# Minibinder design against bacterial cobalamin adenosyltransferase

The target is a bacterial cobalamin adenosyltransferase.

Target sequence: MSAPTFAPPTVSAALARTLLDTAVAASEVHGQASAIAVVDNSGVLKGFVRMDGAALLTVQIAQDKAYTAASFGLATHEWHDFIKDDAPLADGIVHTSRLVVFGGGYPIRVGGAVVGGIGVSGGHYSDDMKIATAALADAGYPA

Starting binder sequence: SQNEEDSRVASELYERAELMLEELEHEPTWKVKAAAENLFGFAQKHMDAIENSGDPRIAEVRRELEELFAEFVAAVEEDRREAAAQ

Predicted complex (target, then binder):
């Protein structure tokens, strides 16, 4: 008989804090005031920092990016390839709450498992992507 | 002077974008979120130039803000049309 429960790995508070620190450092290197969010494997907020000067809207966007990445196990920019040639899908998902399909969100992977998500918002999404990938690499879990 | 005019226009675009976002009566679509992130992120990165009309970069900053603002307006108008059609 199969077990009635299972215990998938999820990001620890310690790793979440490390990722917040490496993302702040990467944001400083890029001259960007960012909001950074880490969510666990269920998409629930695990850690968050808003750098001084990060715009109010980036608070929501960073969390949405982290949530999206954890939920689908895909970086948020990877969605573009799925939807660009599927008009019904592209039109439908534009209204999906919390779904973000532009860059700056990445799944956190440990040992091949998606254990959570990280999201960075504070500038152009290409800069958000550079910051997020640098943060993951500096924490020892490159995207 | 032209630099003073460029600084004033850049400040006005920033303020108009803030107002447009505050007036939305529903959660913004991801297209609005992306356009807002680009516009406000750029503006914050260059706020010193926007607030200092003597900065030699202000003409370029204004031009980029105008482009980002146009993209933001288009996204918000699409959002409003979609919301009204429901």
């Amino acid at each position: 008989m199969s077990a009635p429960t299972f215990a998938p790995p999820t990001v620890s508070a310690a790793l979440a804090r490390t990722l917040l620190d490496t993302a702040v450092a990467a944001s400083e290197v890029h001259g960007q005031a960012s909001a950074i969010a880490v969510v666990d494997n269920s998409g629930v907020l695990k850690g968050f920092v808003r750098m001084d000067g990060a715009a109010l809207l980036t608070v929501q966007i960073a969390q949405d990016k982290a949530y999206t990445a954890a939920s689908f196990g895909l970086a948020t920019h990877e969605w573009h390839d799925f939807i660009k040639d599927d008009a019904p899908l592209a039109d439908g998902i534009v209204h999906t709450s919390r779904l973000v399909v532009f860059g700056g969100g990445y799944p956190i992977r440990v040992g091949g498992a998606v254990v959570g998500g990280i999201g960075v918002s504070g500038g152009h999404y290409s800069d958000d992507m550079k910051i997020a990938t640098a943060a993951l690499a500096d924490a020892g879990y490159p995207a | 002077s032209q630099n003073e005019e460029d600084s004033r226009v850049a400040s006005e675009l920033y303020e108009r974008a803030e107002l447009m976002l505050e007036e939305l009566e529903h959660e913004p679509t991801w297209k609005v979120k992306a356009a807002a992130e680009n516009l406000f992120g750029f503006a914050q990165k260059h706020m010193d130039a926007i607030e200092n009309s003597g900065d030699p970069r202000i003409a370029e900053v204004r031009r980029e803000l105008e482009e980002l603002f146009a993209e933001f307006v288009a996204a918000v108008e699409e959002d409003r049309r979609e919301a009204a059609a429901q």

Nothing here is measured in the lab: the structures and the effect of every substitution are computed predictions.

## Trial 1: L21->V, T29->V and K45->E

Binder L21, in helix 1, rests against target L57, and T29, in the loop that follows, meets target V94. K45, in helix 2, only grazes target H30, G31 and D127.

Predicted engagement of the target by this variant wanes, so the starting sequence remains the working design. The variant has no reliable placement on the target, which leaves no new contacts to read. A shorter, branched side chain at 21, a lost hydroxyl at 29 or a negative charge near target D127 could each be responsible.

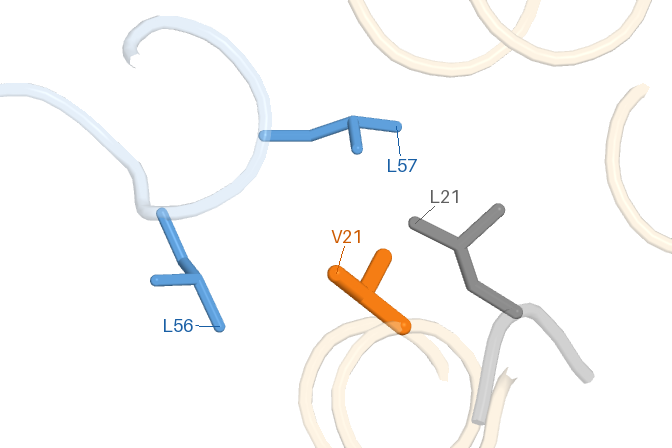
L21->V beside target L56 and L57, with the old side chain in gray, the new one in orange and target residues in blue. These views use one predicted model apiece and draw its polar contacts as dashes; the text goes by what most predictions agree on, which may be fewer bonds.

## Trial 2: A36->Q, N38->V and Q44->L

All three positions are in binder helix 2. A36 brushes target L57, N38 lies against target H124, and Q44 hydrogen-bonds to the backbone of target A55.

Compared with the working design, these substitutions produce looser predicted binding and are dropped. The model cannot settle on a bound arrangement. Leucine cannot make the side-chain hydrogen bond of Q44, valine removes a polar group beside the target histidine, and glutamine adds bulk at 36, but their effects cannot be separated.

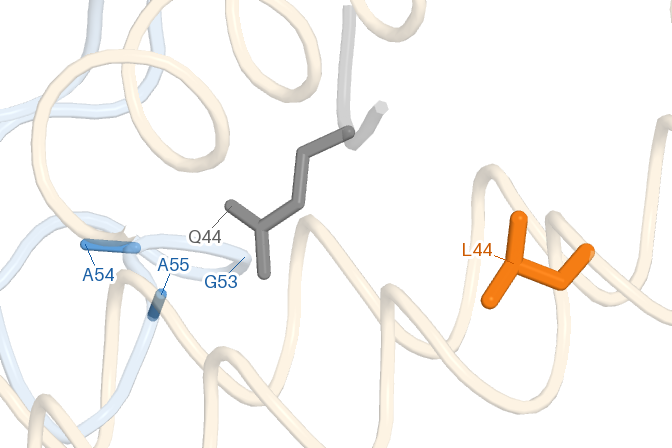
Q44->L laid onto the earlier design's pose, with target G53, A54 and A55.

## Trial 3: K33->R

Binder K33, in helix 2, lies against target I61 and F102 and forms a salt bridge with target D64.

The computed effect of K33->R on binding is unfavorable, and lysine stays. No dependable complex emerges. Arginine keeps the positive charge, so charge alone does not satisfy this site. Its broad guanidinium group may fit poorly beside the two hydrophobic target residues.

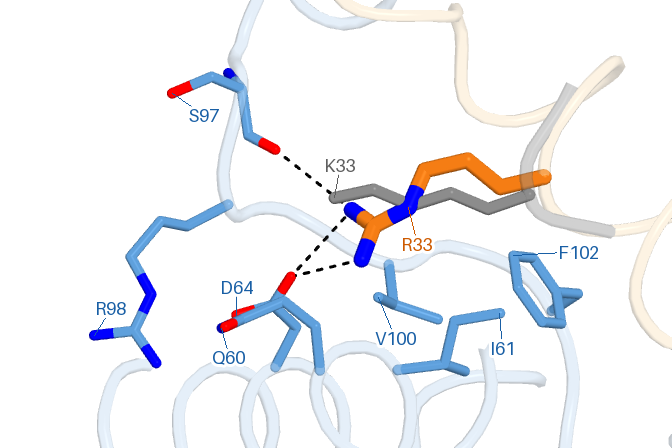
K33->R with target I61, D64, F102 and their neighbors.

## Trial 4: L21->A

Binder L21 contacts target L57 from helix 1.

Predicted engagement by the L21->A variant intensifies, and it becomes the working design. Alanine still touches target L57, and binder L24 now reaches that residue too. Binder Q44 gains a hydrogen bond to the backbone of target A33, while binder E37 loses contact with target I61. A smaller side chain may let the binder settle more closely around the target leucine. Valine is also smaller than leucine, but it is branched and comes with other substitutions in trial 1, so it is not a clean comparison.

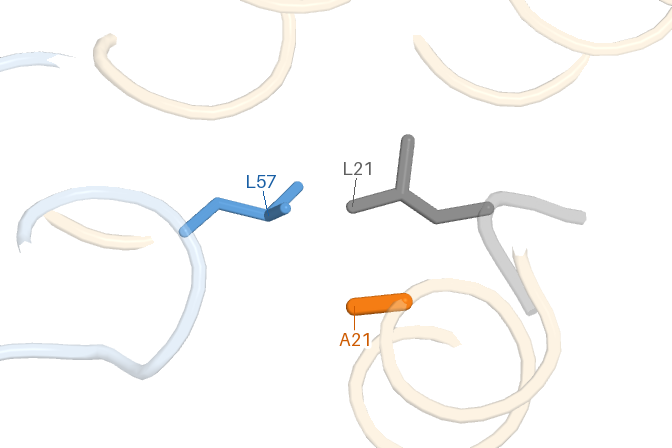
L21->A next to target L57.

## Trial 5: F72->M

In the working design, binder F72 reaches from helix 3 to target L57.

F72->M produces much looser predicted binding than the working design and is discarded. The variant's position on the target is uncertain. A flexible methionine probably cannot replace the broad, rigid ring, which may both cover the target leucine and brace the binder's helices.

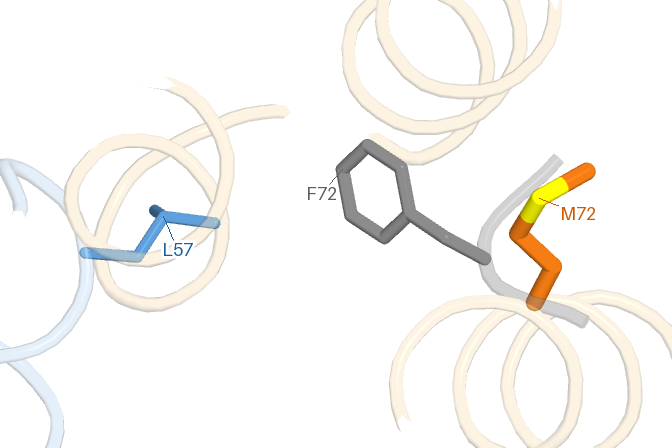
F72->M laid onto the earlier design's pose, near target L57.

## Trial 6: A36->M

Binder A36, in helix 2, now sits directly against target L57.

The modelled effect of A36->M on binding is strongly unfavorable, so alanine is retained. There is no trustworthy bound structure to inspect. Methionine is chemically suited to a leucine partner, which points to size as the likely problem. The glutamine in trial 2 is consistent with a shortage of room here, although it is not tested alone.

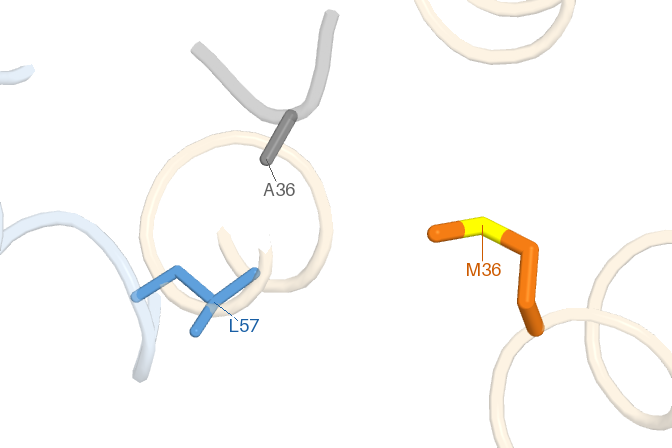
A36->M laid onto the earlier design's pose, beside target L57.

## Trial 7: W30->E

Binder W30, at the start of helix 2, leans on V94 and V101 in a target loop.

Predicted engagement by the W30->E variant falls sharply, and the working design is unchanged. The model finds no convincing way to dock it. Glutamate offers little nonpolar surface to the two valines, and burying its charge against them is probably costly.

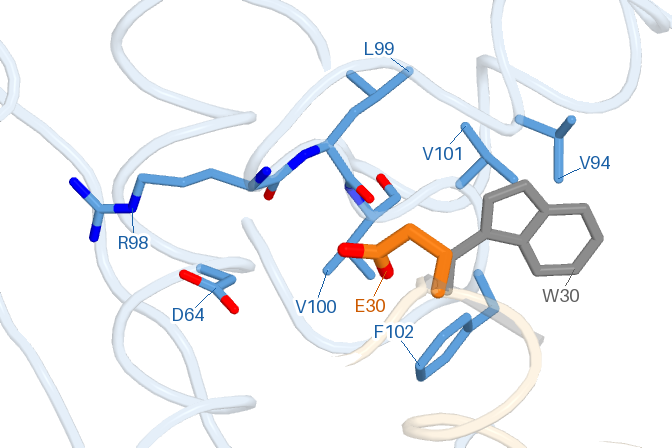
W30->E laid onto the earlier design's pose, with target V94, V101, F102 and nearby residues.

## Trial 8: W30->M

The same binder tryptophan, in contact with target V94 and V101, is replaced by methionine.

Compared with the working design, W30->M produces tighter predicted binding and is carried forward. M30 keeps both valine contacts and adds target I93 and L99, while binder E37 gains contact with target F102. The slender, flexible chain can probably enter the hydrophobic loop more fully than a rigid indole. Together with trial 7, this suggests that the site favors a side chain that is both nonpolar and adaptable.

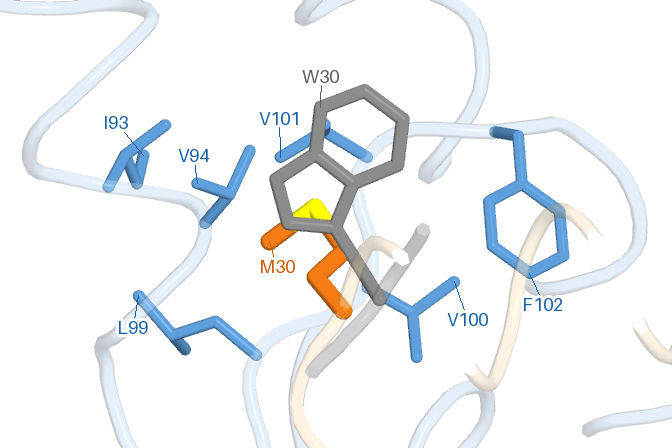
W30->M among target I93, V94, L99, V100, V101 and F102.

## Trial 9: K33->E

Binder K33 still touches target I61 and F102 and pairs with the negative charge of target D64.

The computed effect of K33->E on binding is favorable, and this variant becomes the working design. E33 keeps the I61 and F102 contacts and also lies against target D64, replacing a salt bridge with neighboring like charges. Binder E27 loses hydrogen bonds to target S97 and the backbone of target R98. These contacts do not explain the gain. With arginine worse than lysine and glutamate better, a shorter side chain may matter more than charge here.

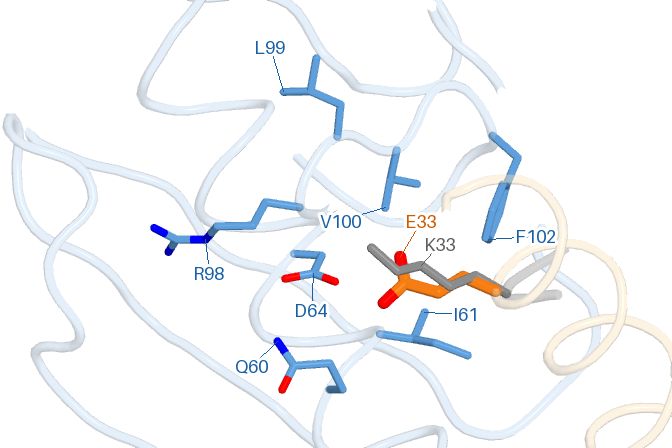
K33->E with target I61, D64, F102 and surrounding residues.

## Trial 10: A34->E

Binder A34, in helix 2, sits against the ring of target F102.

Predicted engagement by the A34->E variant drops steeply, so alanine stays. The binder has no well-defined place on the target. A methyl group allows the helix to approach the ring closely, whereas glutamate probably crowds it and brings charge into a nonpolar contact.

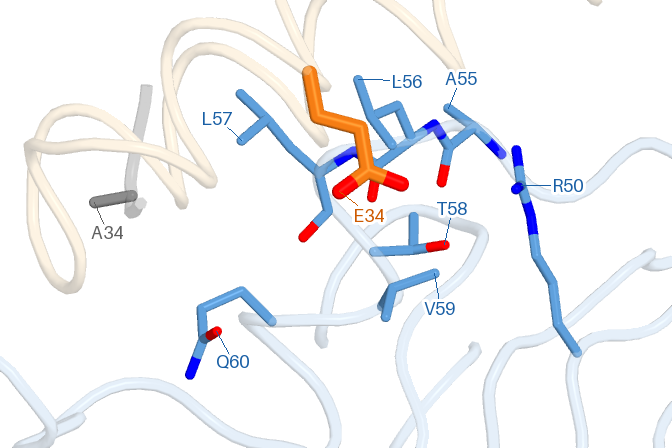
A34->E laid onto the earlier design's pose, with target R50 and A55 through Q60.

## Trial 11: L24->I

Binder L24, in the loop after helix 1, touches target L57.

L24->I produces predicted binding about equivalent to that of the working design, which keeps its leucine. Isoleucine makes the same contact with target L57. The two side chains match in size and hydrophobicity, and a loop can probably absorb the difference in branching.

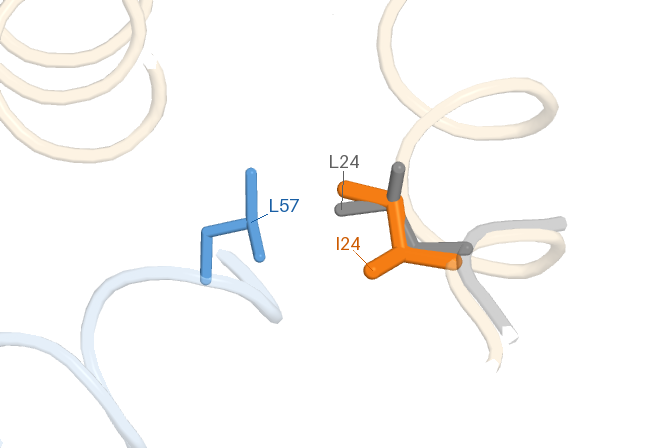
L24->I next to target L57.

## Trial 12: F40->Y, F42->S and E78->R

In binder helix 2, F40 rests on target A55, and F42 has no consistent target partner. E78, in helix 3, makes only glancing contact with target H95.

The modelled effect of this set on binding is favorable, and all three substitutions enter the working design. Y40 spans target A55, L57 and T58. R78 lies against target H95 and hydrogen-bonds to it, while S42 still has no lasting target contact.

Elsewhere, binder E18 gains contact with target A55 and a hydrogen bond to the backbone of target L56, and binder A21 also reaches L56. Binder E33 no longer presses on target D64, and binder Q44 loses its bond to the backbone of target A33. The wider coverage by tyrosine and the reach of arginine are both plausible contributors, but no substitution can be credited individually.

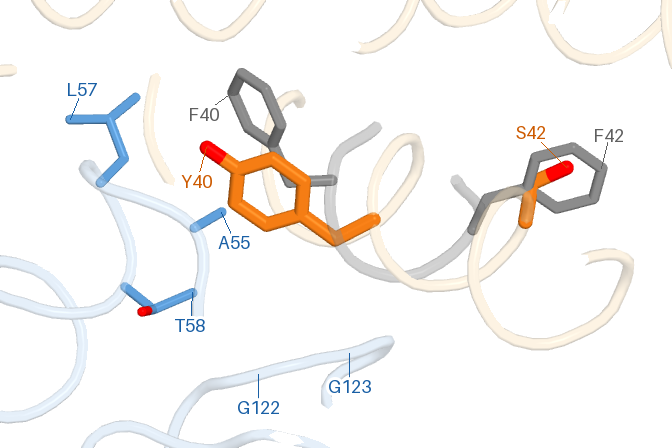
F40->Y and F42->S with target A55, L57, T58, G122 and G123.

## Trial 13: E22->R

Binder E22, in helix 1, lies against target L56.

Predicted engagement by the E22->R variant weakens greatly, and glutamate is kept. The model gives no reliable complex. The single nonpolar contact does not account for such a large loss, although the added bulk or reversed charge could disturb how helix 1 sits.

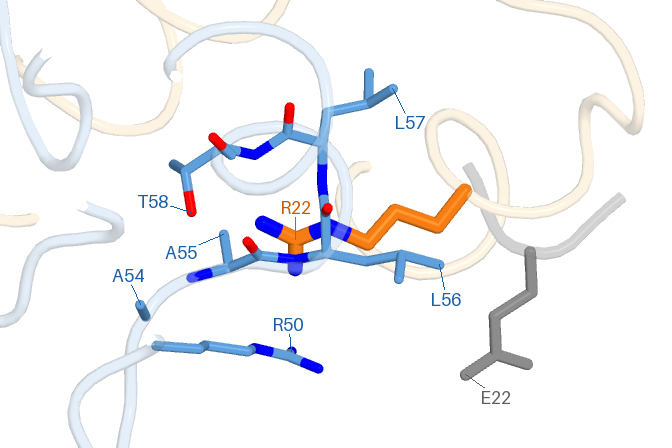
E22->R laid onto the earlier design's pose, with target R50 and A54 through T58.

## Trial 14: G41->Y

Binder G41, in helix 2, skims target G123 and H124.

Compared with the working design, G41->Y produces far looser predicted binding and is not adopted. Its docking is unresolved. Glycine probably lets the helix pass close to this target loop, leaving no space for an aromatic ring. Light contact does not necessarily mean there is a cavity to fill.

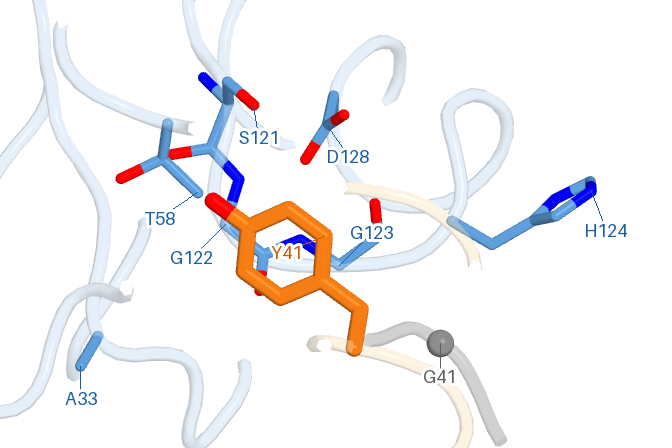
G41->Y laid onto the earlier design's pose, with target S121 through H124 and nearby residues.

## Trial 15: E37->D, Y40->S and R78->A

Binder E37, in helix 2, touches target I61 and F102, forms a salt bridge with target K65, and hydrogen-bonds to target S121 and the backbone of target Y125. It also sits near the like charge of target D128. Binder Y40 covers target A55, L57 and T58, and binder R78 bonds to target H95.

The computed effect on binding is strongly unfavorable, and none of the three is kept. No credible bound arrangement remains. Aspartate may be too short to reach the partners of E37, serine removes the ring at 40, and alanine cannot hydrogen-bond through its side chain at 78. Any or all of these could cause the loss.

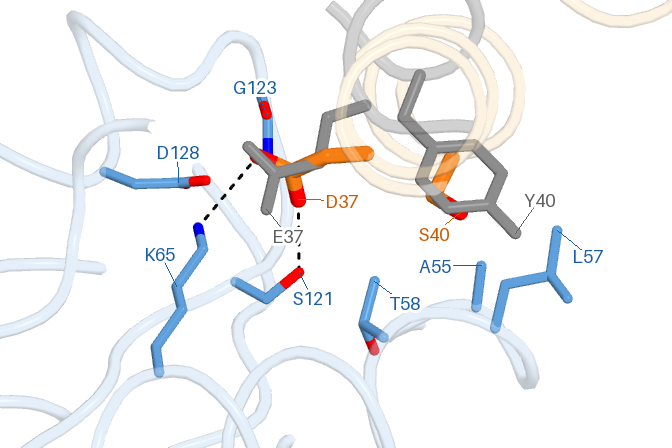
E37->D and Y40->S with target A55, L57, T58, K65, S121, G123 and D128.

## Trial 16: V32->I

Binder V32, in helix 2, is only in marginal contact with target L57.

Predicted engagement by the V32->I variant declines sharply, so valine stays. The model cannot place the variant with any certainty. The old contact says little about why one extra carbon matters so much, though tight space near the target leucine or within the binder is a possibility.

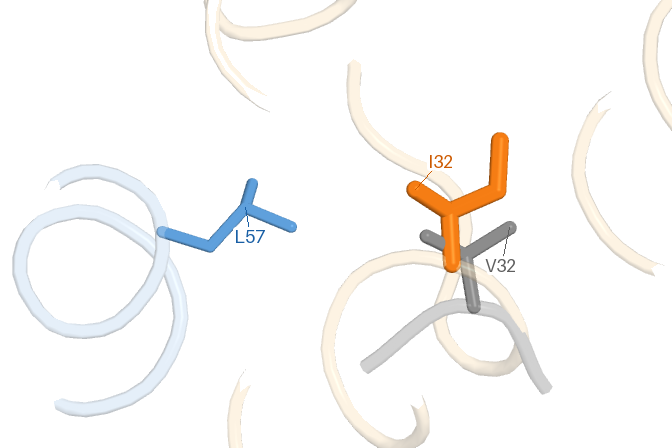
V32->I laid onto the earlier design's pose, near target L57.

## Trial 17: E18->V

Binder E18, in helix 1, touches target A55 and hydrogen-bonds to the backbone of target L56.

E18->V produces much looser predicted binding than the working design and is set aside. No clear binding mode is found. Valine is shorter, cannot accept a hydrogen bond through its side chain and is less suited to a helix, so it probably removes an anchor for helix 1.

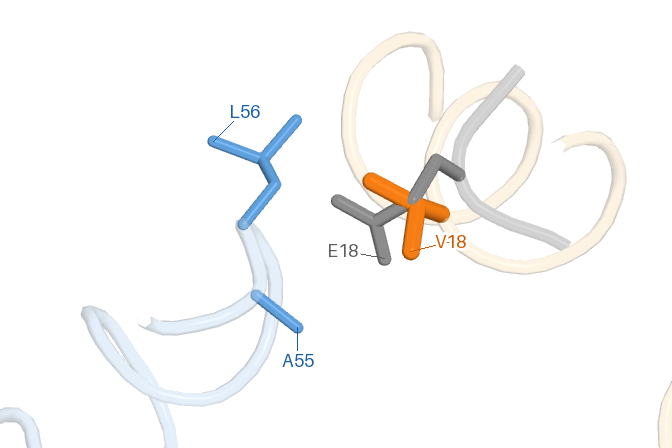
E18->V laid onto the earlier design's pose, with target A55 and L56.

## The final design

The best design overall comes from trial 12 and carries L21->A, W30->M, K33->E, F40->Y, F42->S and E78->R. Its interface is modelled with confidence, and its predicted binding is far better than that of the starting design.

Final binder sequence: SQNEEDSRVASELYERAELMAEELEHEPTMKVEAAAENLYGSAQKHMDAIENSGDPRIAEVRRELEELFAEFVAAVERDRREAAAQ

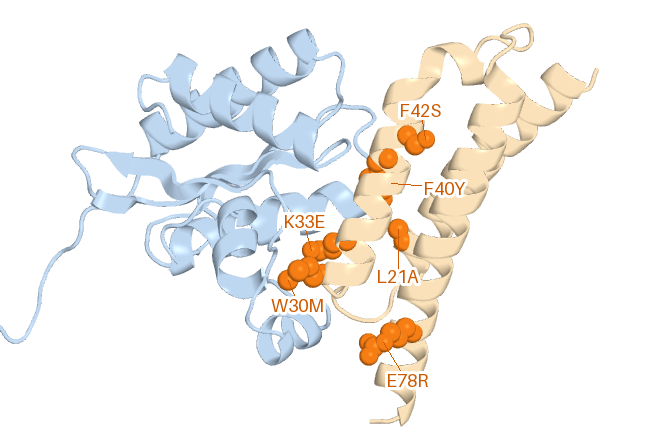
The whole final complex, with the target in pale blue, the binder in pale orange and side chains that differ from the start as orange spheres.

## What this target wants from a binder

The predictions favor a close nonpolar fit around target L57. On the binder, this means alanine at 21 and 36, leucine or isoleucine at 24, valine at 32, and aromatic rings at 40 and 72.

At the target loop from I93 to F102, they favor a flexible hydrophobic side chain at binder 30 and a small one at 34. Backbone hydrogen bonds from binder residues 27, 28, 30 and 31 also hold this loop. At binder 33, glutamate is preferred to lysine or arginine despite nearby target D64.

The modelled polar anchors are binder E18 to the backbone of target L56, E37 to target K65, S121 and Y125, N38 to target H124, Q44 to target Q32, and R78 to target H95. Of these, only E18 is tested alone.

The predictions argue against added bulk at binder 32, 36 and 41, glutamate at 30 or 34, arginine at 22 or 33, valine at 18 and methionine at 72.